# Mutating a minibinder against an O-methyltransferase

The target is an O-methyltransferase from Actinomycetes, possibly a single domain of it.

Target sequence: MEERHSVSLPDTIRTFTKEIWDHVLASDISISELSSSVPQLTYLMELVHTAEVRTVLEIGFNVGFSSHAFLSASDDVQVVSFDLPENKAAWIGKEFIDQRFPGRHQLIMEDSRTALPKFIAEHGESLFDLAFVDGGHEYEAVKSDIDYCRVLCRPGSLIVVDDLTPWVPWGTGPTRAWTEVLETGDIKQEQIYRDGILADRIEGPADRVWAQGRVR

Starting binder sequence: GFKMKFTKKQQKFLHKIVKKLDPDDFVEFVMKLDKALIKIMVETGGEPKEISDKKFKKYLAEILKEMVEELKDEDPELAEFLEEKKEELEQ

A model of the two together, with the target as the first chain:
Amino acid sequence: MEERHSVSLPDTIRTFTKEIWDHVLASDISISELSSSVPQLTYLMELVHTAEVRTVLEIGFNVGFSSHAFLSASDDVQVVSFDLPENKAAWIGKEFIDQRFPGRHQLIMEDSRTALPKFIAEHGESLFDLAFVDGGHEYEAVKSDIDYCRVLCRPGSLIVVDDLTPWVPWGTGPTRAWTEVLETGDIKQEQIYRDGILADRIEGPADRVWAQGRVR
Amino acid sequence: GFKMKFTKKQQKFLHKIVKKLDPDDFVEFVMKLDKALIKIMVETGGEPKEISDKKFKKYLAEILKEMVEELKDEDPELAEFLEEKKEELEQ
């Protein structure tokens, strides 16, 4: 009996990102974001697996790259994602996610600044093991997302914040919001990544910077 | 969140390329395209906008040129295909 070759985690990531792209590009709906960083998706998948995350809150679904990574990490992962109603391509990605991971994903197409407090009022607090903040880039939007995600996550839970690149216009809001939250002591920063490489601080040049934190 | 948008014409052109790429070449292509989109966003002030055909053609031609040079010895058939797409883009 011949030994089967195992597909590596990076190869798995590359494969599903291409599959999502093929699916969306075949549609008549314009794609609005390319965000298919193999290093970041690999990090997210590994984080969920090693930390035994079961429930993920995601702000910013786009076409489902990160949701796909979370759901691929383990069969018991459930994801709730929020995105803006204007992102019509999200429904193409949602269709693909549901085909692959039936019953494991919820998509809420409403501005997170209004949807998150409604979600808290309906379902309560401390519901999630991990929050991924990858939504709007304006300071007010990111600050609101982090504050509500902190409430929706259990104490000791993970929070990952993207777009910490203050040397470009879309990175100033997220970086300011993250810095302010860290100053309150409500979240403890654990790790920073620059283009997939562990770093001591937020600094450029870099294309992508994100941070891993813990809710206190 | 929303960033730059491709027009339908641009998206169909990208699909022709992506369909021919295996996952490794695809990821290299998208990484180069993502860097180009970051440059475009900086040049245009960072709001979600449709990408102009002029910028799309300029940056995609540069990407295809780089990939042709990288692949010409290793995968000459794919390199020839990408050169053809680069020529179509410049028409």

All structures and effects on binding here are computed, and none has been tested by experiment.

## Design 1: Gln11→Glu + Val18→Tyr + Asp34→Leu

These mutations are predicted to weaken binding greatly, so the starting binder stays. Its Gln11, in the first helix, hydrogen-bonds to the target backbone at Val24, Ser27, Ile29 and Ile31. Glu keeps only the last of these and adds target Ser30, plausibly because a carboxylate cannot donate to backbone carbonyls. Binder Leu34 loses the salt bridge to target Arg208, Tyr18 loses a backbone bond to target Lys18, and the binder shifts.

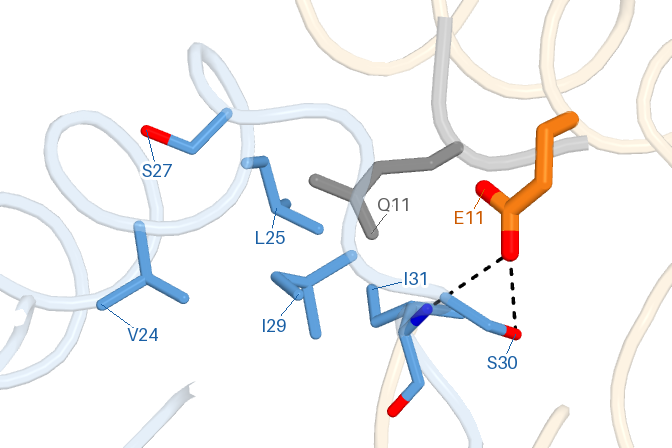
Gln11→Glu beside target Val24, Ser27, Ile29, Ser30 and Ile31, with the old side chain gray, the new one orange and target residues blue. The close-ups each come from a single predicted structure, whose polar contacts are dashed; the text follows the consensus of the predictions, so the two can differ.

## Design 2: Lys3→Val + Lys19→Glu + Phe26→Arg

Predicted binding is again much weaker than at the start. In the binder's second helix, Phe26 lies against target Thr17, Lys18 and Trp21. Arg keeps only Trp21, and its new salt bridge to target Asp22 may be poor compensation for the aromatic ring. Binder Val3 gives up target Glu33 and His137, Glu19 makes no lasting contact, and the binder slips out of position.

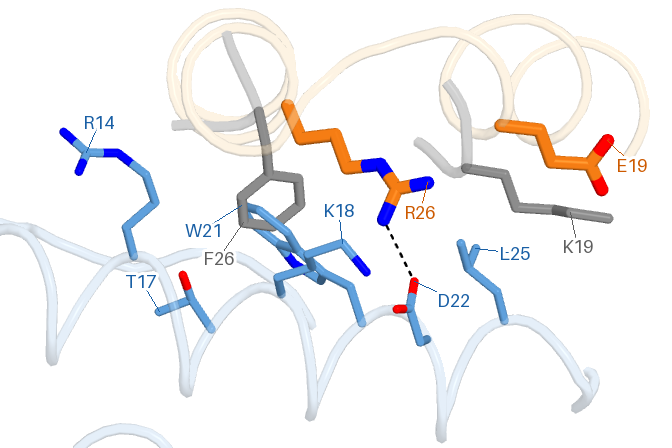
Phe26→Arg and Lys19→Glu near target Thr17, Lys18, Trp21 and Asp22.

## Design 3: His15→Met + Val27→Leu + Leu33→Val

This combination is predicted to weaken binding sharply. Shortening binder Leu33 trades target Trp21 for Leu34, while binder Met15 keeps target Leu25 but loses Ala26. Binder Leu27 makes the same contacts as Val. The salt bridge to target Arg208 also disappears, and the loss cannot be assigned to one mutation.

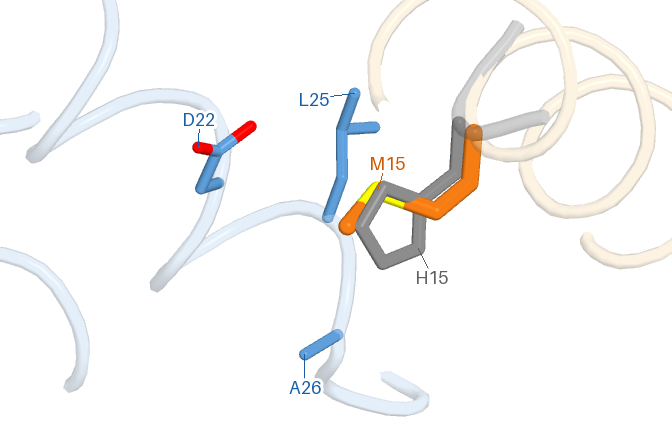
His15→Met beside target Asp22, Leu25 and Ala26.

## Design 4: Phe2→Pro + Gln11→Lys

The pair is predicted to strengthen binding and becomes the best design so far. In the binder's N-terminal loop, Phe2 only grazes target Ser32, whereas Pro rests on target Trp170 and Arg208. Binder Gly1 gains backbone hydrogen bonds to target Asp134, His137 and Asp162, perhaps because the rigid proline steers the chain end. Binder Lys11, a hydrogen-bond donor like Gln, keeps the backbone bonds to target Val24, Ser27 and Ile29 and adds the Ser27 side chain.

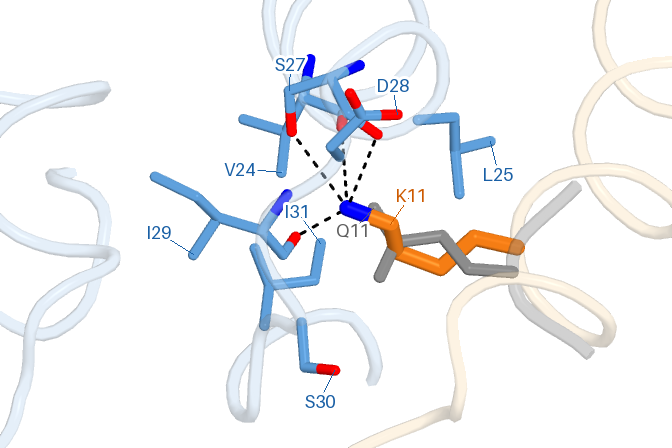
Gln11→Lys among target Val24, Leu25, Ser27, Ile29 and Ile31.

## Design 5: Val30→Leu + Ile38→Val + Gly45→Ala

Binding is predicted to weaken relative to design 4. Binder position 30 still touches target Trp21, position 38 still touches target Asp207, and loop position 45 still only brushes target Pro169. These unchanged contacts do not explain the decline.

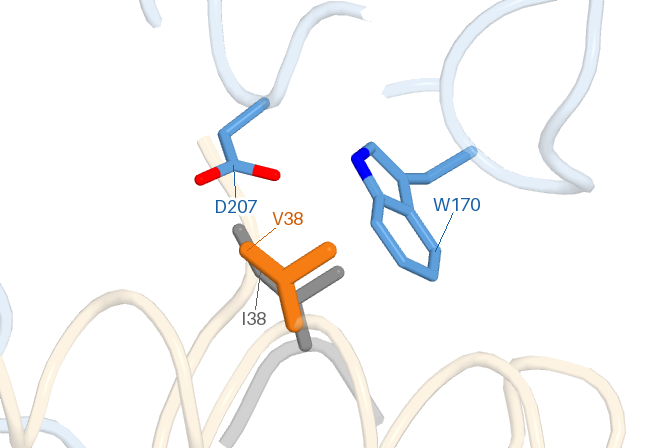
Ile38→Val beside target Trp170 and Asp207.

## Design 6: Pro2→Phe + His15→Arg + Gly45→Asp

A large loss of binding is predicted against design 4. Binder Phe2 keeps target Trp170 but exchanges Arg208 for His137, and neighboring Gly1 and Lys5 lose contacts. Binder Arg15 leaves target Leu25, while Asp45 stays at the margin. A disturbed N-terminus or the lost leucine packing could be responsible.

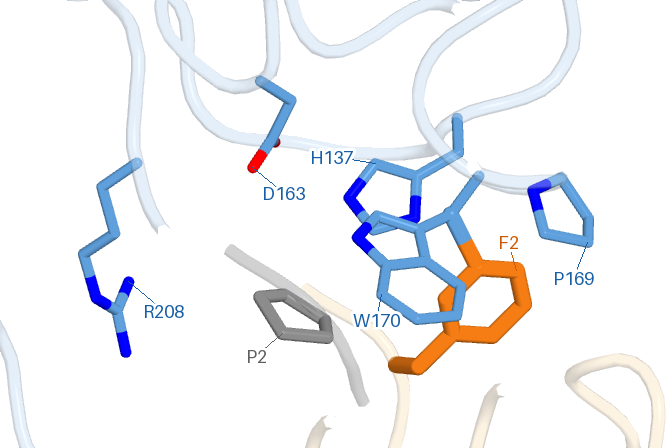
Pro2→Phe near target His137, Trp170 and Arg208.

## Design 7: Met4→Leu + Val30→Glu

Predicted binding hardly changes, and design 4 stays. Binder Leu4 forms a backbone-to-backbone hydrogen bond with target Glu33. Binder Glu30 still packs against target Trp21 and also hydrogen-bonds to Ser36. Losses elsewhere, including binder Gly1's bond to target Asp162, may offset these gains.

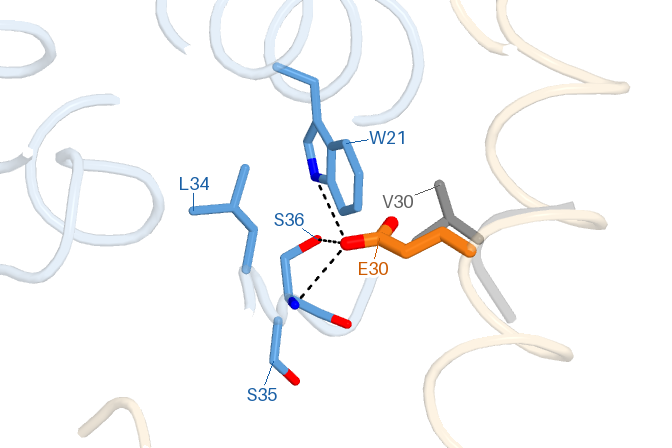
Val30→Glu beside target Trp21 and Ser36.

## Design 8: Met4→Leu + Asp34→Gly

These mutations are predicted to weaken binding compared with design 4. Binder Leu4 bonds to target Glu33 as in design 7, which makes Gly34 the likelier cause. It abandons target Ser35 and the Arg208 salt bridge, and glycine tends to destabilize helices. Binder Gly1 also loses hydrogen bonds.

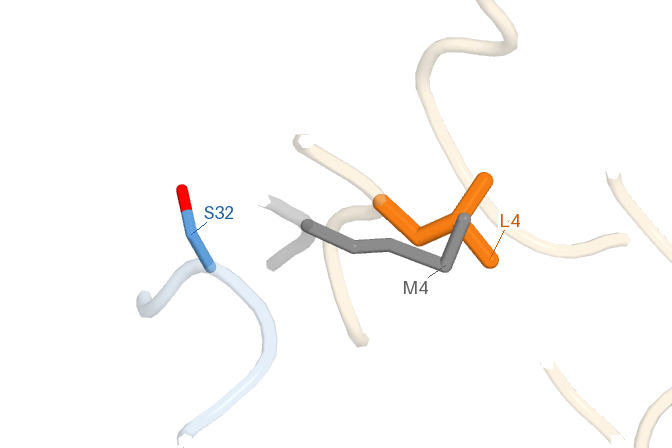
Met4→Leu beside target Ser32.

## Design 9: Met4→Leu + Val30→Gln + Met41→Gly

Binding is predicted to strengthen, making this the best design so far. Binder Gln30 keeps target Trp21 and hydrogen-bonds to the Ser36 backbone, so a long polar side chain may suit this spot. Binder Gly41 largely withdraws from target Trp170, while Val42 gains target Val168. Binder Leu4 makes only light contact in this model. No one mutation can take the credit.

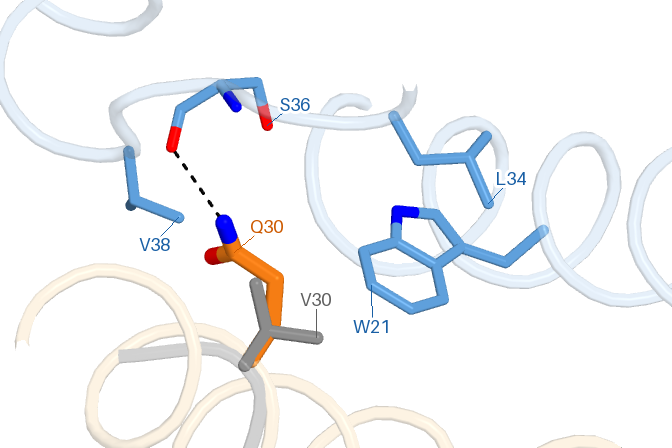
Val30→Gln near target Trp21, Leu34 and Ser36.

## Design 10: Asp24→Glu + Val27→Gly + Lys35→Arg

This set is predicted to strengthen binding further and replaces design 9 as the best design so far. Binder Glu24 loses the salt bridge to target Arg14, and Gly27 loses the packing against it. Binder Arg35 preserves the salt bridge to target Asp207, and Phe6 gains target Ile31. The contacts do not readily explain the improvement, but they suggest that a close grip on target Arg14 is dispensable.

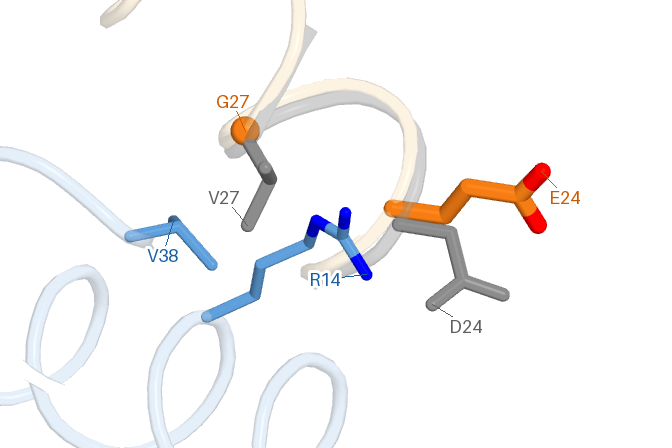
Asp24→Glu and Val27→Gly near target Arg14 and Val38.

## Design 11: Leu4→Ala + Phe6→Tyr + Gly45→Arg

Compared with design 10, predicted binding is far weaker. In design 10, binder Leu4 and Phe6 pair their backbones with target Glu33 and Ile31, and the Phe ring packs on both. Now none of the mutated residues holds a contact, and the binder docks differently. The smaller Ala or the added hydroxyl may unseat this loop, though Arg45 could also contribute.

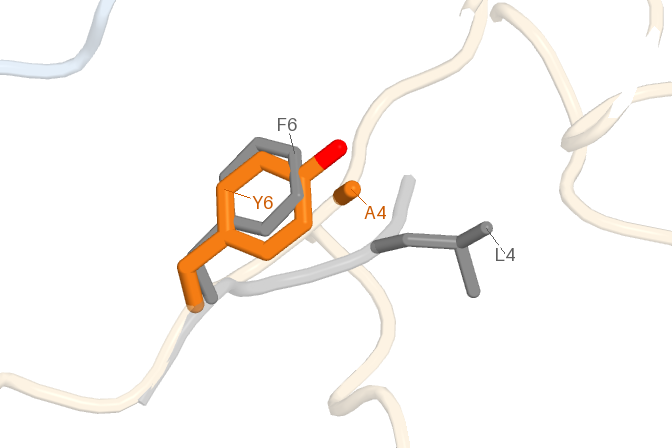
Phe6→Tyr and Leu4→Ala, with the old binder superimposed on the new model and no target residue near enough to draw.

## Design 12: Lys11→Gln + Ile38→Val

The pair is predicted to leave binding about level with design 10, which stays. Binder Gln11 still bonds to the target backbone at Ser27 and Ile29, suggesting that hydrogen-bond donation matters more than positive charge. Binder Val38 keeps target Trp170 but loses Asp207. The salt bridge to target Arg208 also goes, while binder Lys3 gains one to target Glu33.

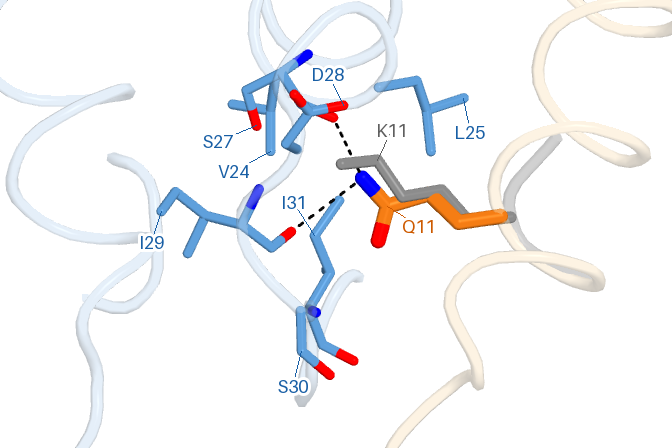
Lys11→Gln among target Leu25, Ser27, Ile29 and Ile31.

## Design 13: Leu4→Val + Val18→Lys

These mutations are predicted to weaken binding substantially against design 10. Binder Val18 nestles against target Trp21 and Leu25. Lys loses Leu25 and brings a positive charge near target Lys18, probably a poor match for this site. Binder Val4 retains its backbone pairing, but Phe6 loses target Ile31, so either mutation may contribute.

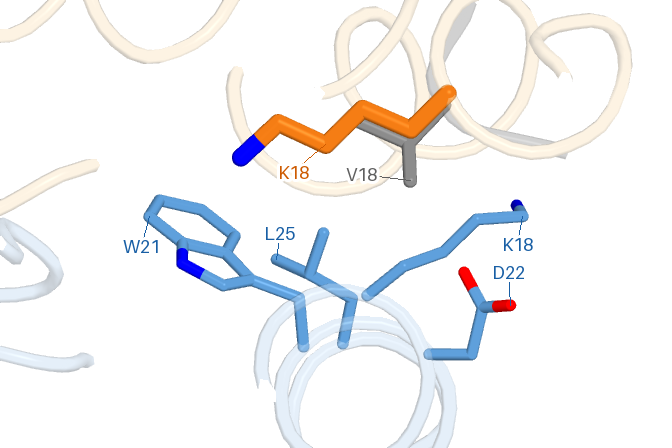
Val18→Lys beside target Lys18, Trp21 and Leu25.

## Design 14: Lys5→Met + Asp22→Tyr

No appreciable change in binding is predicted, so design 10 remains. Binder Met5 packs more closely on target Ile31 and Ser32, while Tyr22, like Asp, scarcely reaches target Lys18. Both loop positions appear tolerant.

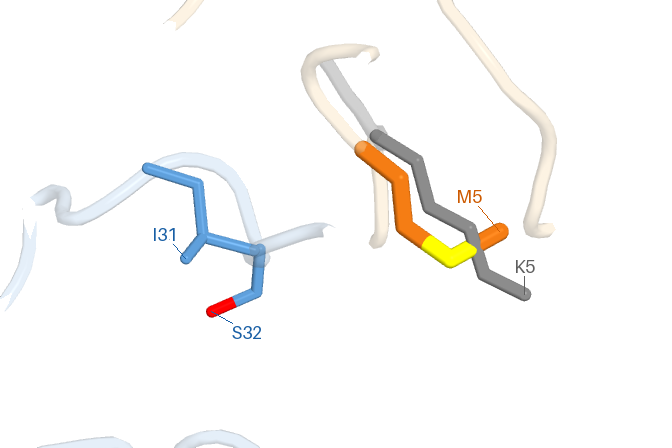
Lys5→Met beside target Ile31 and Ser32.

## Design 15: His15→Asn + Val18→Phe + Ile38→Trp

Predicted binding falls far below that of design 10. Binder Asn15 loses target Ala26, Phe18 keeps Val's contacts, and Trp38 adds target Val168 and a bond to the Asp207 backbone. Binder Gln30 loses its bond to target Ser36. The contacts explain little of so large a drop, though the bulky rings may crowd the interface.

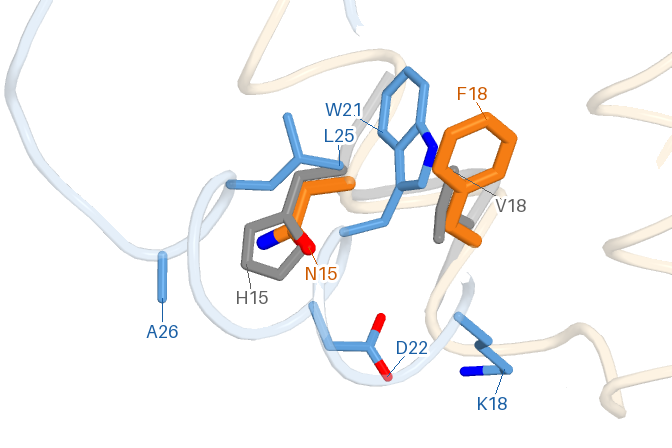
Val18→Phe and His15→Asn near target Lys18, Trp21, Leu25 and Ala26.

## Design 16: His15→Gln + Glu24→Arg

Binding is predicted to stay much as in design 10, which is kept. Binder Gln15 holds target Leu25 but loses Ala26, and Gln30 loses its bond to target Ser36. Those losses alone are therefore unlikely to explain design 15. Binder position 24 remains at the fringe of target Arg14 and tolerates a charge reversal.

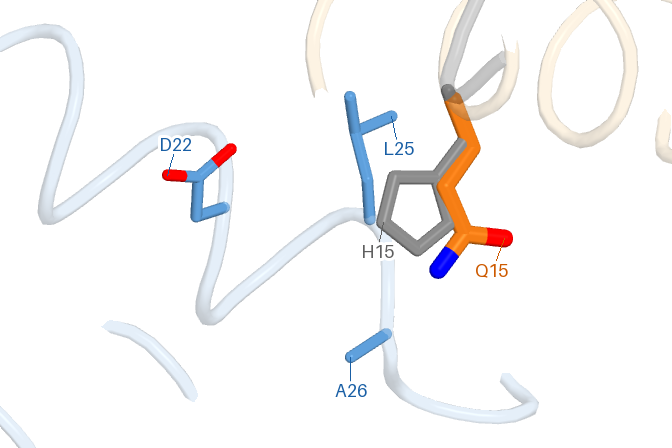
His15→Gln beside target Leu25 and Ala26.

## Design 17: Leu4→Met + Lys11→Gln + Arg35→Lys

Restoring these starting residues has little predicted effect on binding, and design 10 stays. Binder Met4 keeps the backbone pairing with target Glu33, Gln11 the backbone bonds to target Ser27 and Ile29, and Lys35 the salt bridge to target Asp207. The earlier gains thus probably owe more to the other mutations.

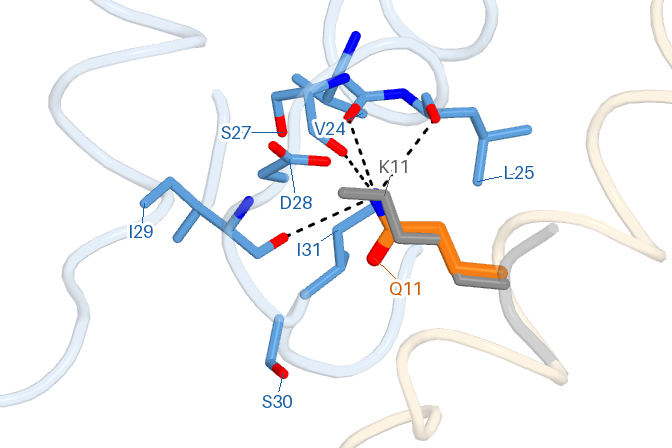
Lys11→Gln beside target Leu25, Ser27, Ile29 and Ile31.

## The final design

Design 10 is the best overall, with a confidently modeled interface and much stronger predicted binding than the start. It carries Phe2→Pro + Met4→Leu + Gln11→Lys + Asp24→Glu + Val27→Gly + Val30→Gln + Lys35→Arg + Met41→Gly.

Final binder sequence: GPKLKFTKKQKKFLHKIVKKLDPEDFGEFQMKLDRALIKIGVETGGEPKEISDKKFKKYLAEILKEMVEELKDEDPELAEFLEEKKEELEQ

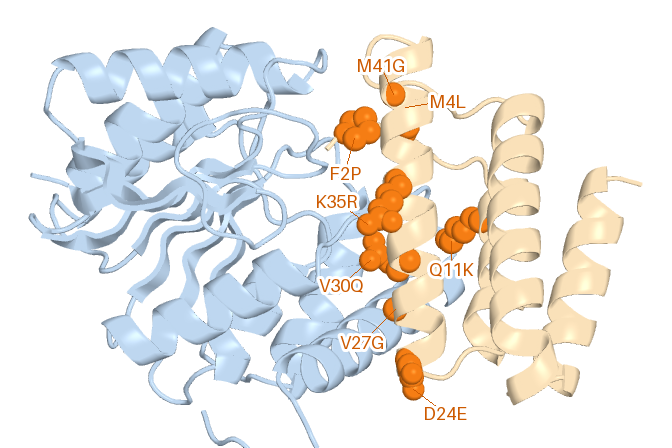
The final complex, with the target pale blue, the binder pale orange and side chains that differ from the start as orange spheres.

## What this target wants from a binder

The predictions favor an N-terminal binder loop with Pro2 on target Trp170, Leu or Met at position 4, and Phe6, the last two positions pairing with the target backbone at Glu33 and Ile31. Binder position 11 suits a donor, Lys or Gln, for the target backbone around Ser27 and Ile29.

Around target Trp21 and Leu25, they favor a compact, nonpolar Val18 on the binder, together with Phe26, Leu33 and His or Gln at 15. Binder Gln30 combines packing with a polar tip. Farther along, the binder does well with Asp34 facing target Arg208, Arg or Lys at 35 facing target Asp207, and Ile or Val at 38 on target Trp170.

The binder changes to avoid are an acid at 11, bulk or charge at 18, Arg at 26, smaller side chains at 4 or 33, Tyr at 6, Trp at 38, and replacement of Asp34 or Gly45. Each appears only alongside other mutations, so these cautions are inferences.